Nanobody designs against a Hyphomicrobiales cupin domain-containing protein

The target is a cupin domain-containing protein from Hyphomicrobiales, with the sequence: MRTQEQPVKASERDEGIGARIKLLRAERGLSLNELARAAEISPGTLSQIERDRASPSMRTLTKVRQALGLGIGAFFGAEETEAEATPAFVRRSSDRAIRNLGSSRMVKELITPNGNTKLSIFALAIPPGGGTGEETYRYPGVKAGVVLDGEVTLEVSGVVARLQSGDGFCFDANEEHRLRNISGAPARVLWVTAPAGTGDPI

The starting nanobody, numbered sequentially along its chain, is: QVQLQESGGGLVQAGGSLRLSCAASGSLGGIYIMGWYRQAPGKQREFVAISVGGDTDYAGSVKGRFTISRDNAKNTVYLQMNSLEPEDTAVYYCNVMNVLAMYWGQGTQVTVSA

The predicted pose of the binder on its target:
Amino acid sequence: MRTQEQPVKASERDEGIGARIKLLRAERGLSLNELARAAEISPGTLSQIERDRASPSMRTLTKVRQALGLGIGAFFGAEETEAEATPAFVRRSSDRAIRNLGSSRMVKELITPNGNTKLSIFALAIPPGGGTGEETYRYPGVKAGVVLDGEVTLEVSGVVARLQSGDGFCFDANEEHRLRNISGAPARVLWVTAPAGTGDPI
Amino acid sequence: QVQLQESGGGLVQAGGSLRLSCAASGSLGGIYIMGWYRQAPGKQREFVAISVGGDTDYAGSVKGRFTISRDNAKNTVYLQMNSLEPEDTAVYYCNVMNVLAMYWGQGTQVTVSA
């Protein structure tokens, strides 16, 4: 008597690359014709691919992947296994985050879902000497936040404030500003941006 | 919850070497910063070294003598301390943070005798 692994067979019910493409297309509300046009292939070709009747070339897979807005590995490993896909207003902490590790020496992760143009929440991890950079800058709209841990220095239009854990801030980001950690200890900041002209008045 | 387990401190003569380890257990999402800080008696805790995504940085007083490294598979950060001087005597603390949380170790004593 041989034991079958039903969970593996459940993942194989989504098996072919074609079945995966069809699932991803449906999740995005795209018709077969819409995806085919975006990927620059015929609807007949896409239909055969989705039914696993044709083995698409890597060039064709790239076109379909790009039309779906997906990273290179989307067809071969990374999958959302939950039947209840994450609602658009939710971003799970397990999702990959946008981050900045370059010359600013700061990790910046987008906390709110991608595609929200009205308000974004970032979380910042700022080791000593880190921050937004040495230059001040402008970003039309409003910025606000709170220091979660440690100490940071916020400059707005030449006015410098040292902020400690628990301190909040809010300012017109069209004014020159920068955020730095000039202390000897690590800091964390919740950083909110609301671009000009995209949100409701409070 | 993340727990940090530090090891490798002790007594060493000037010019000697020590290697500190800090293993992080538990779940940390996303990219995180691991680093070493130290506090000498009567002084404030000060930055020693950090490791972020393969990049490293050091306090000026230890650059060239200390090397931070990490093993991401073990969630462990190391501090190799060479050419130790009595001024390096301090409690050394491991710090781990990402954007959502920050944790400190209990500290390990390093004592450098003349």
């Amino acid at each position: 008597m041989r034991t079958q692994e039903q969970p593996v067979k459940a993942s194989e019910r989504d098996e072919g690359i074609g079945a995966r493409i069809k699932l991803l297309r449906a999740e995005r509300g795209l018709s077969l014709n819409e995806l085919a046009r975006a990927a620059e292939i015929s609807p007949g070709t896409l239909s055969q691919i989705e039914r696993d009747r044709a083995s698409p070339s890597m060039r064709t897979l790239t076109k379909v992947r790009q039309a779906l807005g997906l990273g290179i590995g989307a067809f071969f490993g990374a999958e959302e296994t939950e039947a209840e896909a994450t609602p658009a207003f939710v971003r799970r902490s397990s999702d990959r985050a946008i981050r900045n590790l370059g010359s600013s020496r700061m990790v910046k992760e987008l906390i709110t879902p991608n595609g929200n143009t009205k308000l974004s929440i970032f979380a910042l991890a700022i080791p000593p000497g880190g921050g937004t950079g040495e230059e001040t800058y402008r970003y039309p709209g409003v910025k606000a936040g709170v220091v979660l841990d440690g100490e940071v220095t916020l400059e707005v239009s030449g006015v410098v404030a040292r902020l400690q854990s628990g301190d909040g801030f809010c300012f017109d980001a069209n004014e020159e500003h920068r955020l730095r950690n000039i202390s000897g200890a690590p800091a964390r900041v919740l950083w909110v941006t609301a671009p000009a002209g995209t949100g409701d008045p409070i | 919850q993340v727990q940090l387990q530090e090891s490798g401190g002790g007594l060493v003569q000037a010019g000697g070497s020590l290697r500190l380890s800090c293993a992080a257990s538990g779940s940390l999402g996303g990219i995180y910063i691991m680093g070493w800080y130290r506090q000498a008696p009567g002084k404030q805790r000060e930055f020693v070294a950090i490791s972020v995504g393969g990049d490293t940085d050091y306090a000026g007083s230890v650059k060239g003598r200390f090397t931070i490294s990490r093993d991401n598979a073990k969630n462990t950060v190391y501090l190799q301390m060479n050419s130790l001087e009595p001024e390096d005597t301090a409690v050394y603390y491991c710090n781990v943070m990402n954007v959502l949380a920050m944790y400190w170790g209990q500290g390990t004593q390093v004592t450098v005798s003349a």

All structures and binding effects are computed rather than measured, and they may be mistaken.

The first design combines M97V, L100E and M102K in CDR3. In the starting nanobody, M97 rests on target A125, P127 and P186, the backbone of L100 hydrogen-bonds to target R188, and M102 lies against target D149 and P186. The modelled interface deteriorates sharply, and the starting sequence remains the working design. No reliable bound arrangement emerges, so the new contacts are unknown. Shortening one hydrophobic side chain and replacing two others with charged ones may remove too much packing, but the mutations cannot be judged separately.

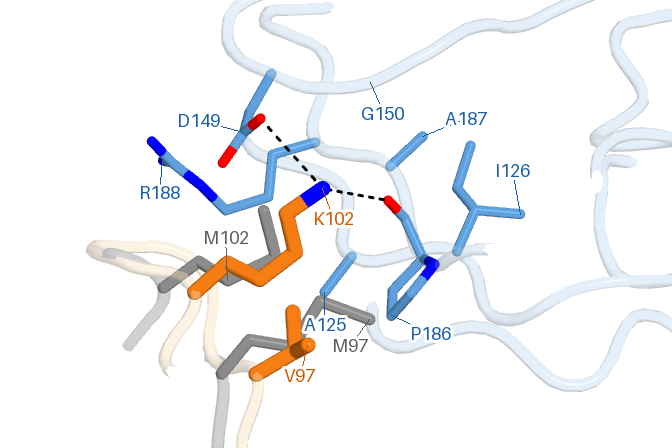
M97V and M102K near target A125, D149, P186 and R188, with old side chains in gray, new ones in orange and target residues in blue. In every panel, a dashed line is a polar contact in that particular model; the text goes by what most predictions agree on, which may be fewer bonds.

The next design makes M97F and V99T. M97 covers target A125, P127 and P186, while V99 sits against target V107, E109, A123 and L124 and forms a backbone hydrogen bond to R188. The modelled interaction gets stronger, and this becomes the working design. F97 keeps the methionine's partners and adds target I126 and R188. T99 keeps the valine's contacts, reaches target A125 and hydrogen-bonds to E109, and framework F47 now meets target G184. A broad ring plausibly suits the shallow alanine and proline surface, while threonine offers the glutamate a hydroxyl with little change in shape. Either mutation, or both, could be responsible.

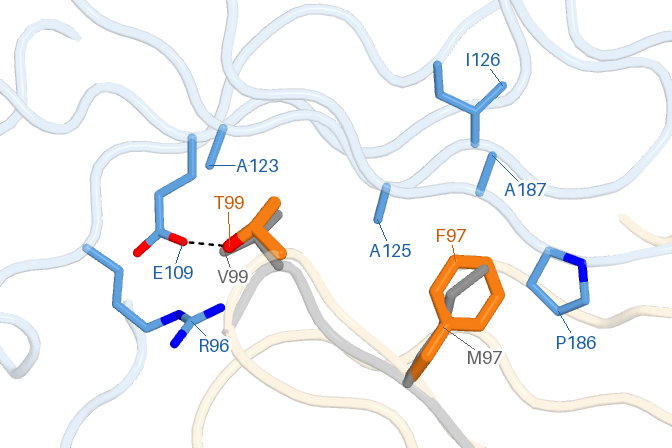
M97F and V99T beside target E109, A123, A125, I126 and P186, with the old binder laid onto the new pose.

L100H alters a CDR3 leucine that now leans on target R96 and bonds through its backbone to target R188. The modelled interface is essentially unchanged, and the working design keeps its leucine. H100 contacts target E109 and hydrogen-bonds to it in place of the earlier interactions, apparently an even trade.

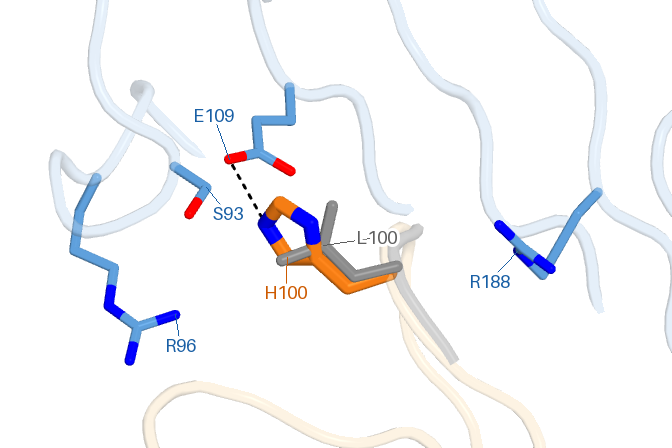
L100H among target S93, R96, E109 and R188.

Another design pairs I33S in CDR1 with N98A in CDR3. I33 lies on target V107, A125 and P127, whereas N98 only grazes target A125 and R188. The modelled interaction gets much weaker, and neither mutation is kept. The complex cannot be placed with confidence. Serine is too small and polar to cover a hydrophobic patch as isoleucine does, which is one likely cause, though the asparagine may also help shape CDR3.

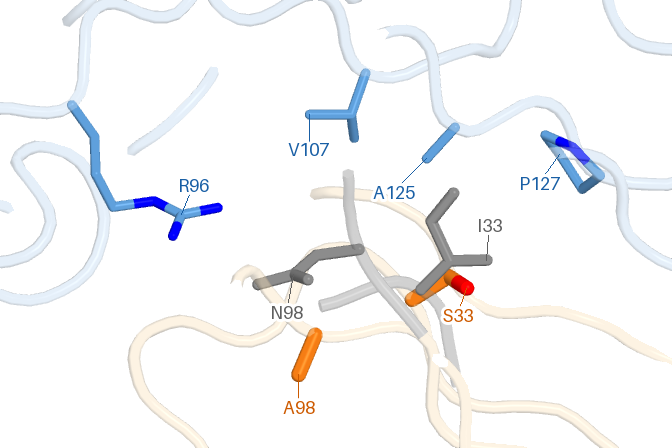
I33S and N98A near target R96, V107, A125 and P127, with the variant laid onto the earlier design's pose.

N95K changes an asparagine at the base of CDR3 that makes only glancing contact with target P186. With this single mutation the modelled interface deteriorates severely, and the working design stands. No dependable pose is found, and so light an original contact does not explain the loss. A long, charged side chain may crowd the neighbouring binder residues that meet the target.

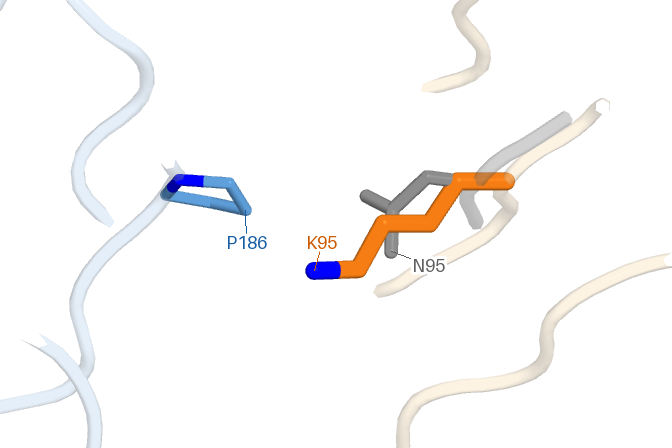
N95K beside target P186.

L100R returns to the leucine that touches target R96 and makes a backbone hydrogen bond to target R188. The modelled interface improves, and the arginine enters the working design. The pose shifts, with R100 forming a salt bridge to target E109, lying against I98 and E109, and hydrogen-bonding to the backbone of S93 and R96. Binder T99 also picks up target K108. Arginine's reach and its several hydrogen-bond donors probably let it join the glutamate to the nearby loop, which histidine does not do. This seems to outweigh its closeness to the positive charge of target R96.

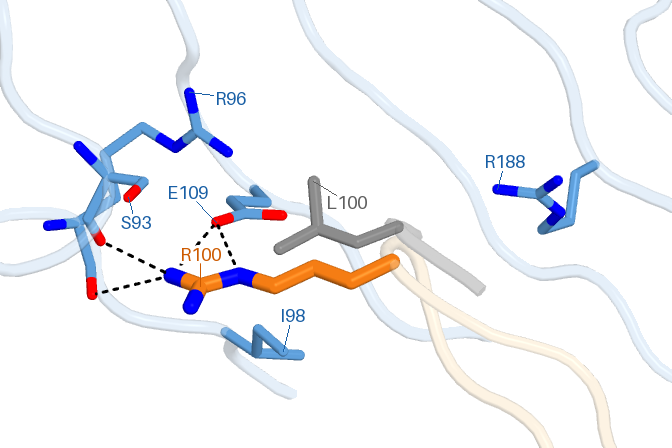
L100R with target S93, R96, I98, E109 and R188.

The following design carries I50K in CDR2 and F97L in CDR3. I50 touches target P127, and F97 spans target A125, I126, P127 and P186. The modelled interaction gets weaker, so both mutations are dropped. K50 still touches P127 and adds a hydrogen bond to the backbone of target P128, while L97 contacts target A125, P186 and R188 but misses I126 and P127. The pose moves, and binder I33 loses target A125, F47 loses G184, and R100 loses its bond to the R96 backbone. New links from binder R100 to target R188 and from binder M102 to target D149 do not appear to compensate. The smaller leucine, the added charge or both may unsettle the hydrophobic core.

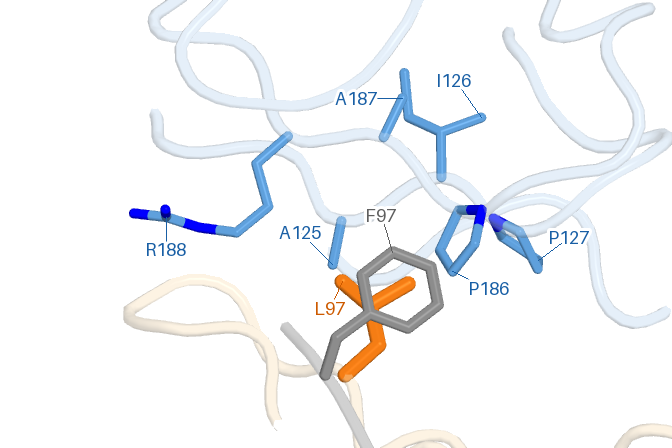
F97L near target A125, I126, P127, P186 and R188, with the old binder laid onto the new pose.

F97L is then combined with I31P in CDR1 and D57G in CDR2. I31 rests on target I98 and R99, D57 forms a salt bridge with target R105, and F97 covers target A125, I126, P127 and P186. Here the modelled interface deteriorates, leaving the working design as it was. P31 merely brushes target V107, G57 has no lasting contact, and L97 again misses I126 and P127. All three positions give up interactions, so the cause is uncertain, although two setbacks involving leucine are consistent with a preference for the ring at binder position 97.

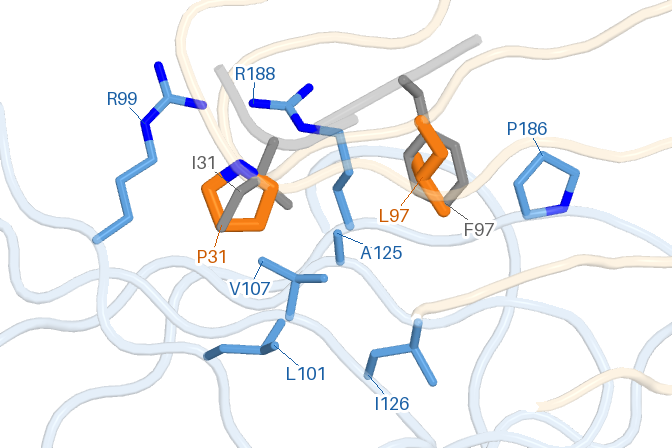
I31P and F97L near target R99, V107, A125, I126 and P186.

G54S adds a small side chain to a CDR2 glycine that has no persistent contact with the target. The modelled interaction holds about level, and the mutation is not adopted here. S54 also stays clear of the target, which probably accounts for the lack of effect.

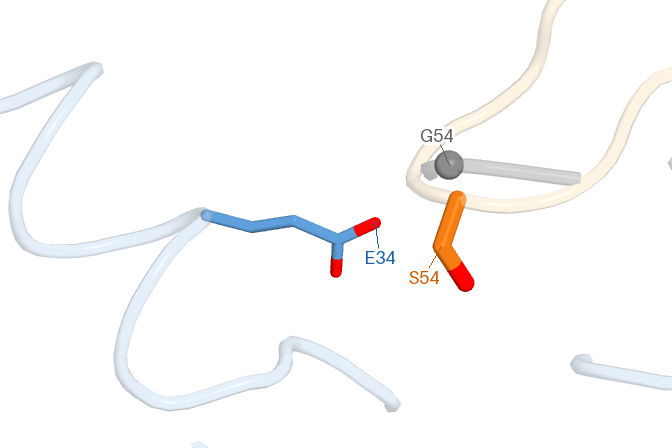
G54S with target E34 drawn and the old binder laid onto the new pose.

I31A and I50L replace two binder isoleucines, the first against target I98 and R99 and the second against target P127. Little changes in the modelled interface, and the working design retains both isoleucines. A31 still touches I98 and R99, adds target V107, and makes a backbone-to-backbone hydrogen bond with I98. L50 keeps the contact with P127. Closer backbone pairing may offset the smaller side chain at position 31, and leucine is a conservative replacement at position 50.

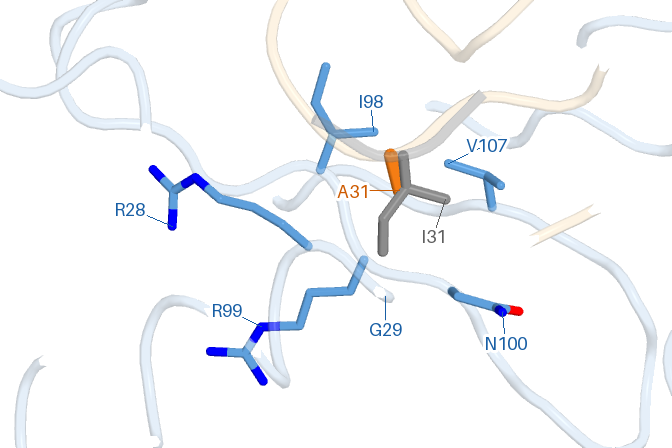
I31A beside target I98, R99, N100 and V107, with the old binder laid onto the new pose.

A further design introduces G29Y and Y32N in CDR1 together with G54S in CDR2. None of the three original residues holds a stable contact with the target. The modelled interaction gets stronger, and all three mutations pass into the working design. Y29 lies against target I98 and E109 and hydrogen-bonds to E109, while N32 and S54 remain off the target. Binder R100 now rests on target S93 and gives up its packing on I98 and E109 and its bond to the R96 backbone, but keeps the salt bridge. The tyrosine is a plausible source of the gain, since its ring can cover the isoleucine while its hydroxyl meets the glutamate. G54S alone was neutral, but an indirect contribution from it or from Y32N cannot be excluded.

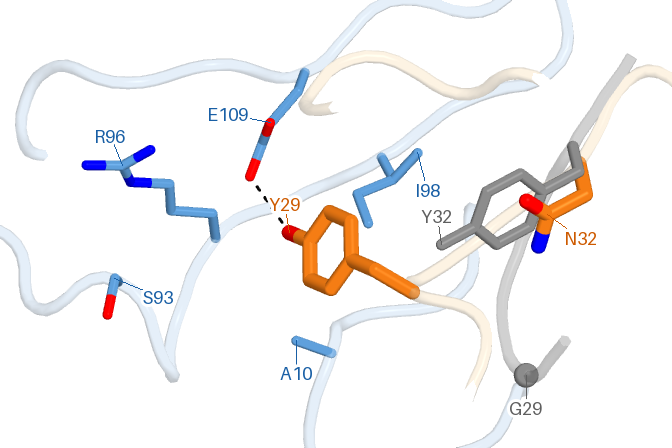
G29Y and Y32N with target S93, R96, I98 and E109 drawn and the old binder laid onto the new pose.

T56I changes a CDR2 threonine that just skims target S104. The modelled interface is about as before, and the threonine stays. I56 finds no regular partner on the target, so its extra hydrophobic surface seems to go unused.

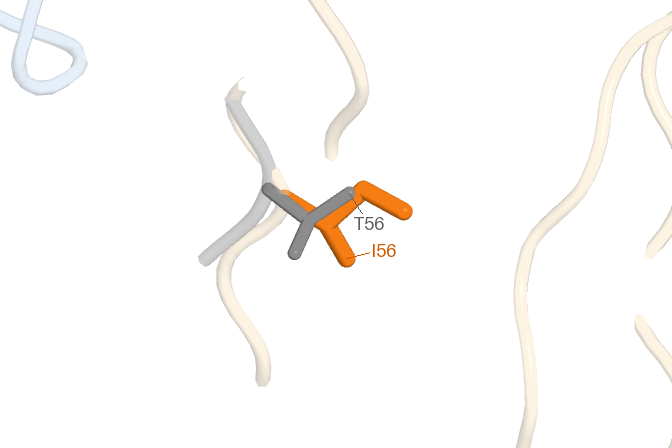
T56I, with no target residue close enough to be drawn.

V52S and T56H in CDR2 are next joined with T99F in CDR3. V52 lightly touches target N100, S104 and V107, and T56 skims target S104. T99 nestles against target V107, K108, E109, A123 and L124, with a hydrogen bond to E109 and a backbone bond to R188. The modelled interaction becomes far weaker, and none of the mutations is carried forward. S52 hydrogen-bonds to target N100, and H56 makes no sustained contact. F99 keeps A123 and the backbone bond but turns toward target L148, R188 and L190, leaving V107, K108, E109 and L124. Binder Y29 also loses target I98, and binder I31 loses target R99. The ring is probably too bulky for a site that accepts valine and threonine, though the CDR2 mutations may share in the loss.

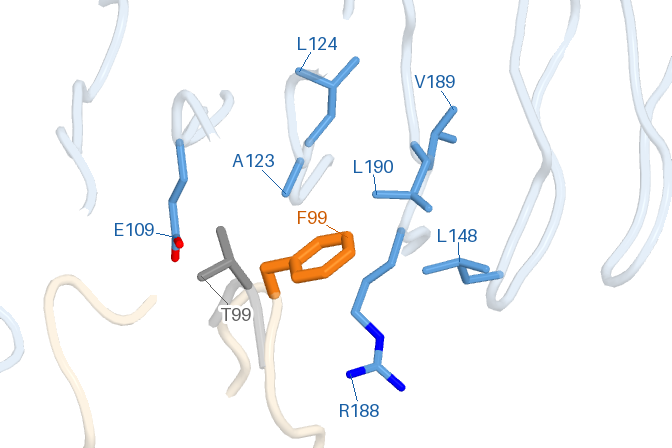
T99F among target E109, A123, L148, R188 and L190, with the old binder laid onto the new pose.

D57S removes the charge from a CDR2 aspartate that, in the present working design, only brushes target S104 and P128. The modelled interaction shows no clear change, and the aspartate is retained. S57 makes faint contact with target S103. The earlier salt bridge to target R105 is already absent, so there is presumably little to lose.

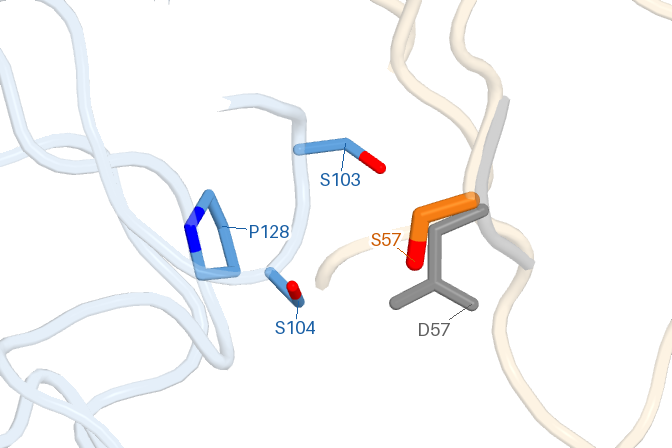
D57S near target S103, S104 and P128.

F97E and R100K alter two CDR3 residues. F97 covers target A125, I126, P127 and P186, while R100 rests on target S93, hydrogen-bonds to its backbone, forms a salt bridge with E109 and makes a backbone bond to R188. The modelled interface deteriorates greatly, and the working design is unchanged. E97 touches target A125, P186 and R188 and hydrogen-bonds to the A187 backbone, but loses I126 and P127. K100 keeps only the backbone bond to R188. Binder Y29 gains a bond to the target S93 backbone, whereas binder I31 loses target N100 and binder T99 loses target K108. A carboxylate is likely a poor match for the nonpolar patch, and lysine does not reproduce arginine's contacts despite sharing its charge. Their separate costs are unknown.

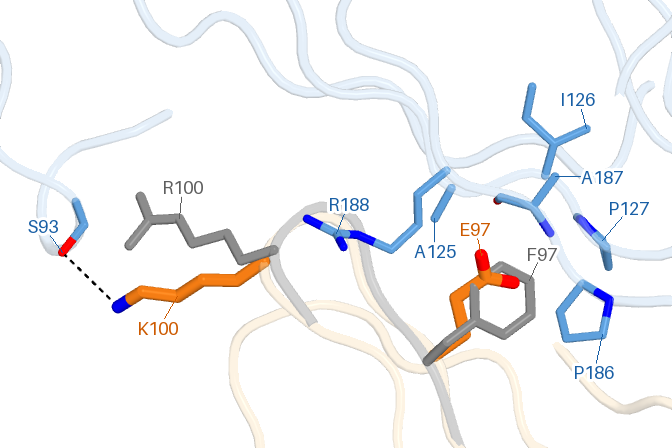
F97E and R100K near target S93, A125, I126, P186 and R188, with the old binder laid onto the new pose.

The best design overall carries G29Y, Y32N, G54S, M97F, V99T and L100R. Its interface is confidently modelled, and its predicted interaction is far stronger than that of the starting nanobody. Its sequence is: QVQLQESGGGLVQAGGSLRLSCAASGSLYGINIMGWYRQAPGKQREFVAISVGSDTDYAGSVKGRFTISRDNAKNTVYLQMNSLEPEDTAVYYCNVFNTRAMYWGQGTQVTVSA

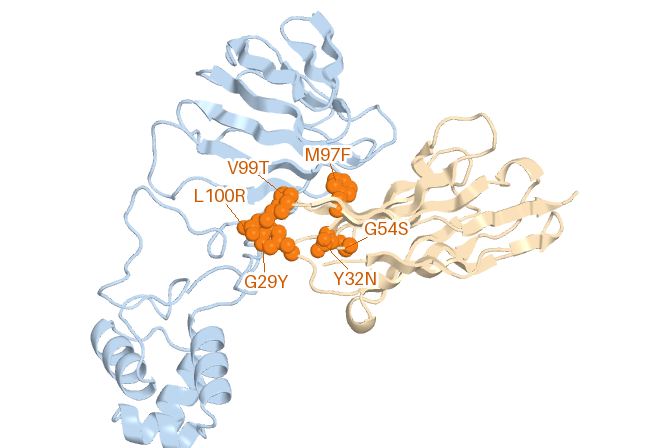
The whole final complex, with the target in pale blue, the binder in pale orange and the side chains that differ from the start as orange spheres.

The predictions favor a binder that covers the target's nonpolar surface at V107, A125, I126, P127, P128 and P186. On the binder, this means an aromatic ring at position 97 and hydrophobic side chains at 33 and 50, supported by Y37, F47, M102 and W104. They also favor polar partners around target E109: a compact threonine at binder position 99, an arginine at 100 that also reaches the target S93 backbone, and probably a tyrosine at 29 that covers target I98. The backbones of binder residues 99 and 100 bond to target R188, and binder D55 bonds to the backbone of target S103. Binder positions 54, 56 and 57 tolerate the single mutations tested, and alanine at 31 is accepted alongside leucine at 50. The clearest mutation to avoid is lysine at binder position 95. On the less certain evidence of combined mutations, the predictions also disfavor smaller or charged residues at 97, serine at 33, a bulky ring at 99, and lysine or glutamate at 100.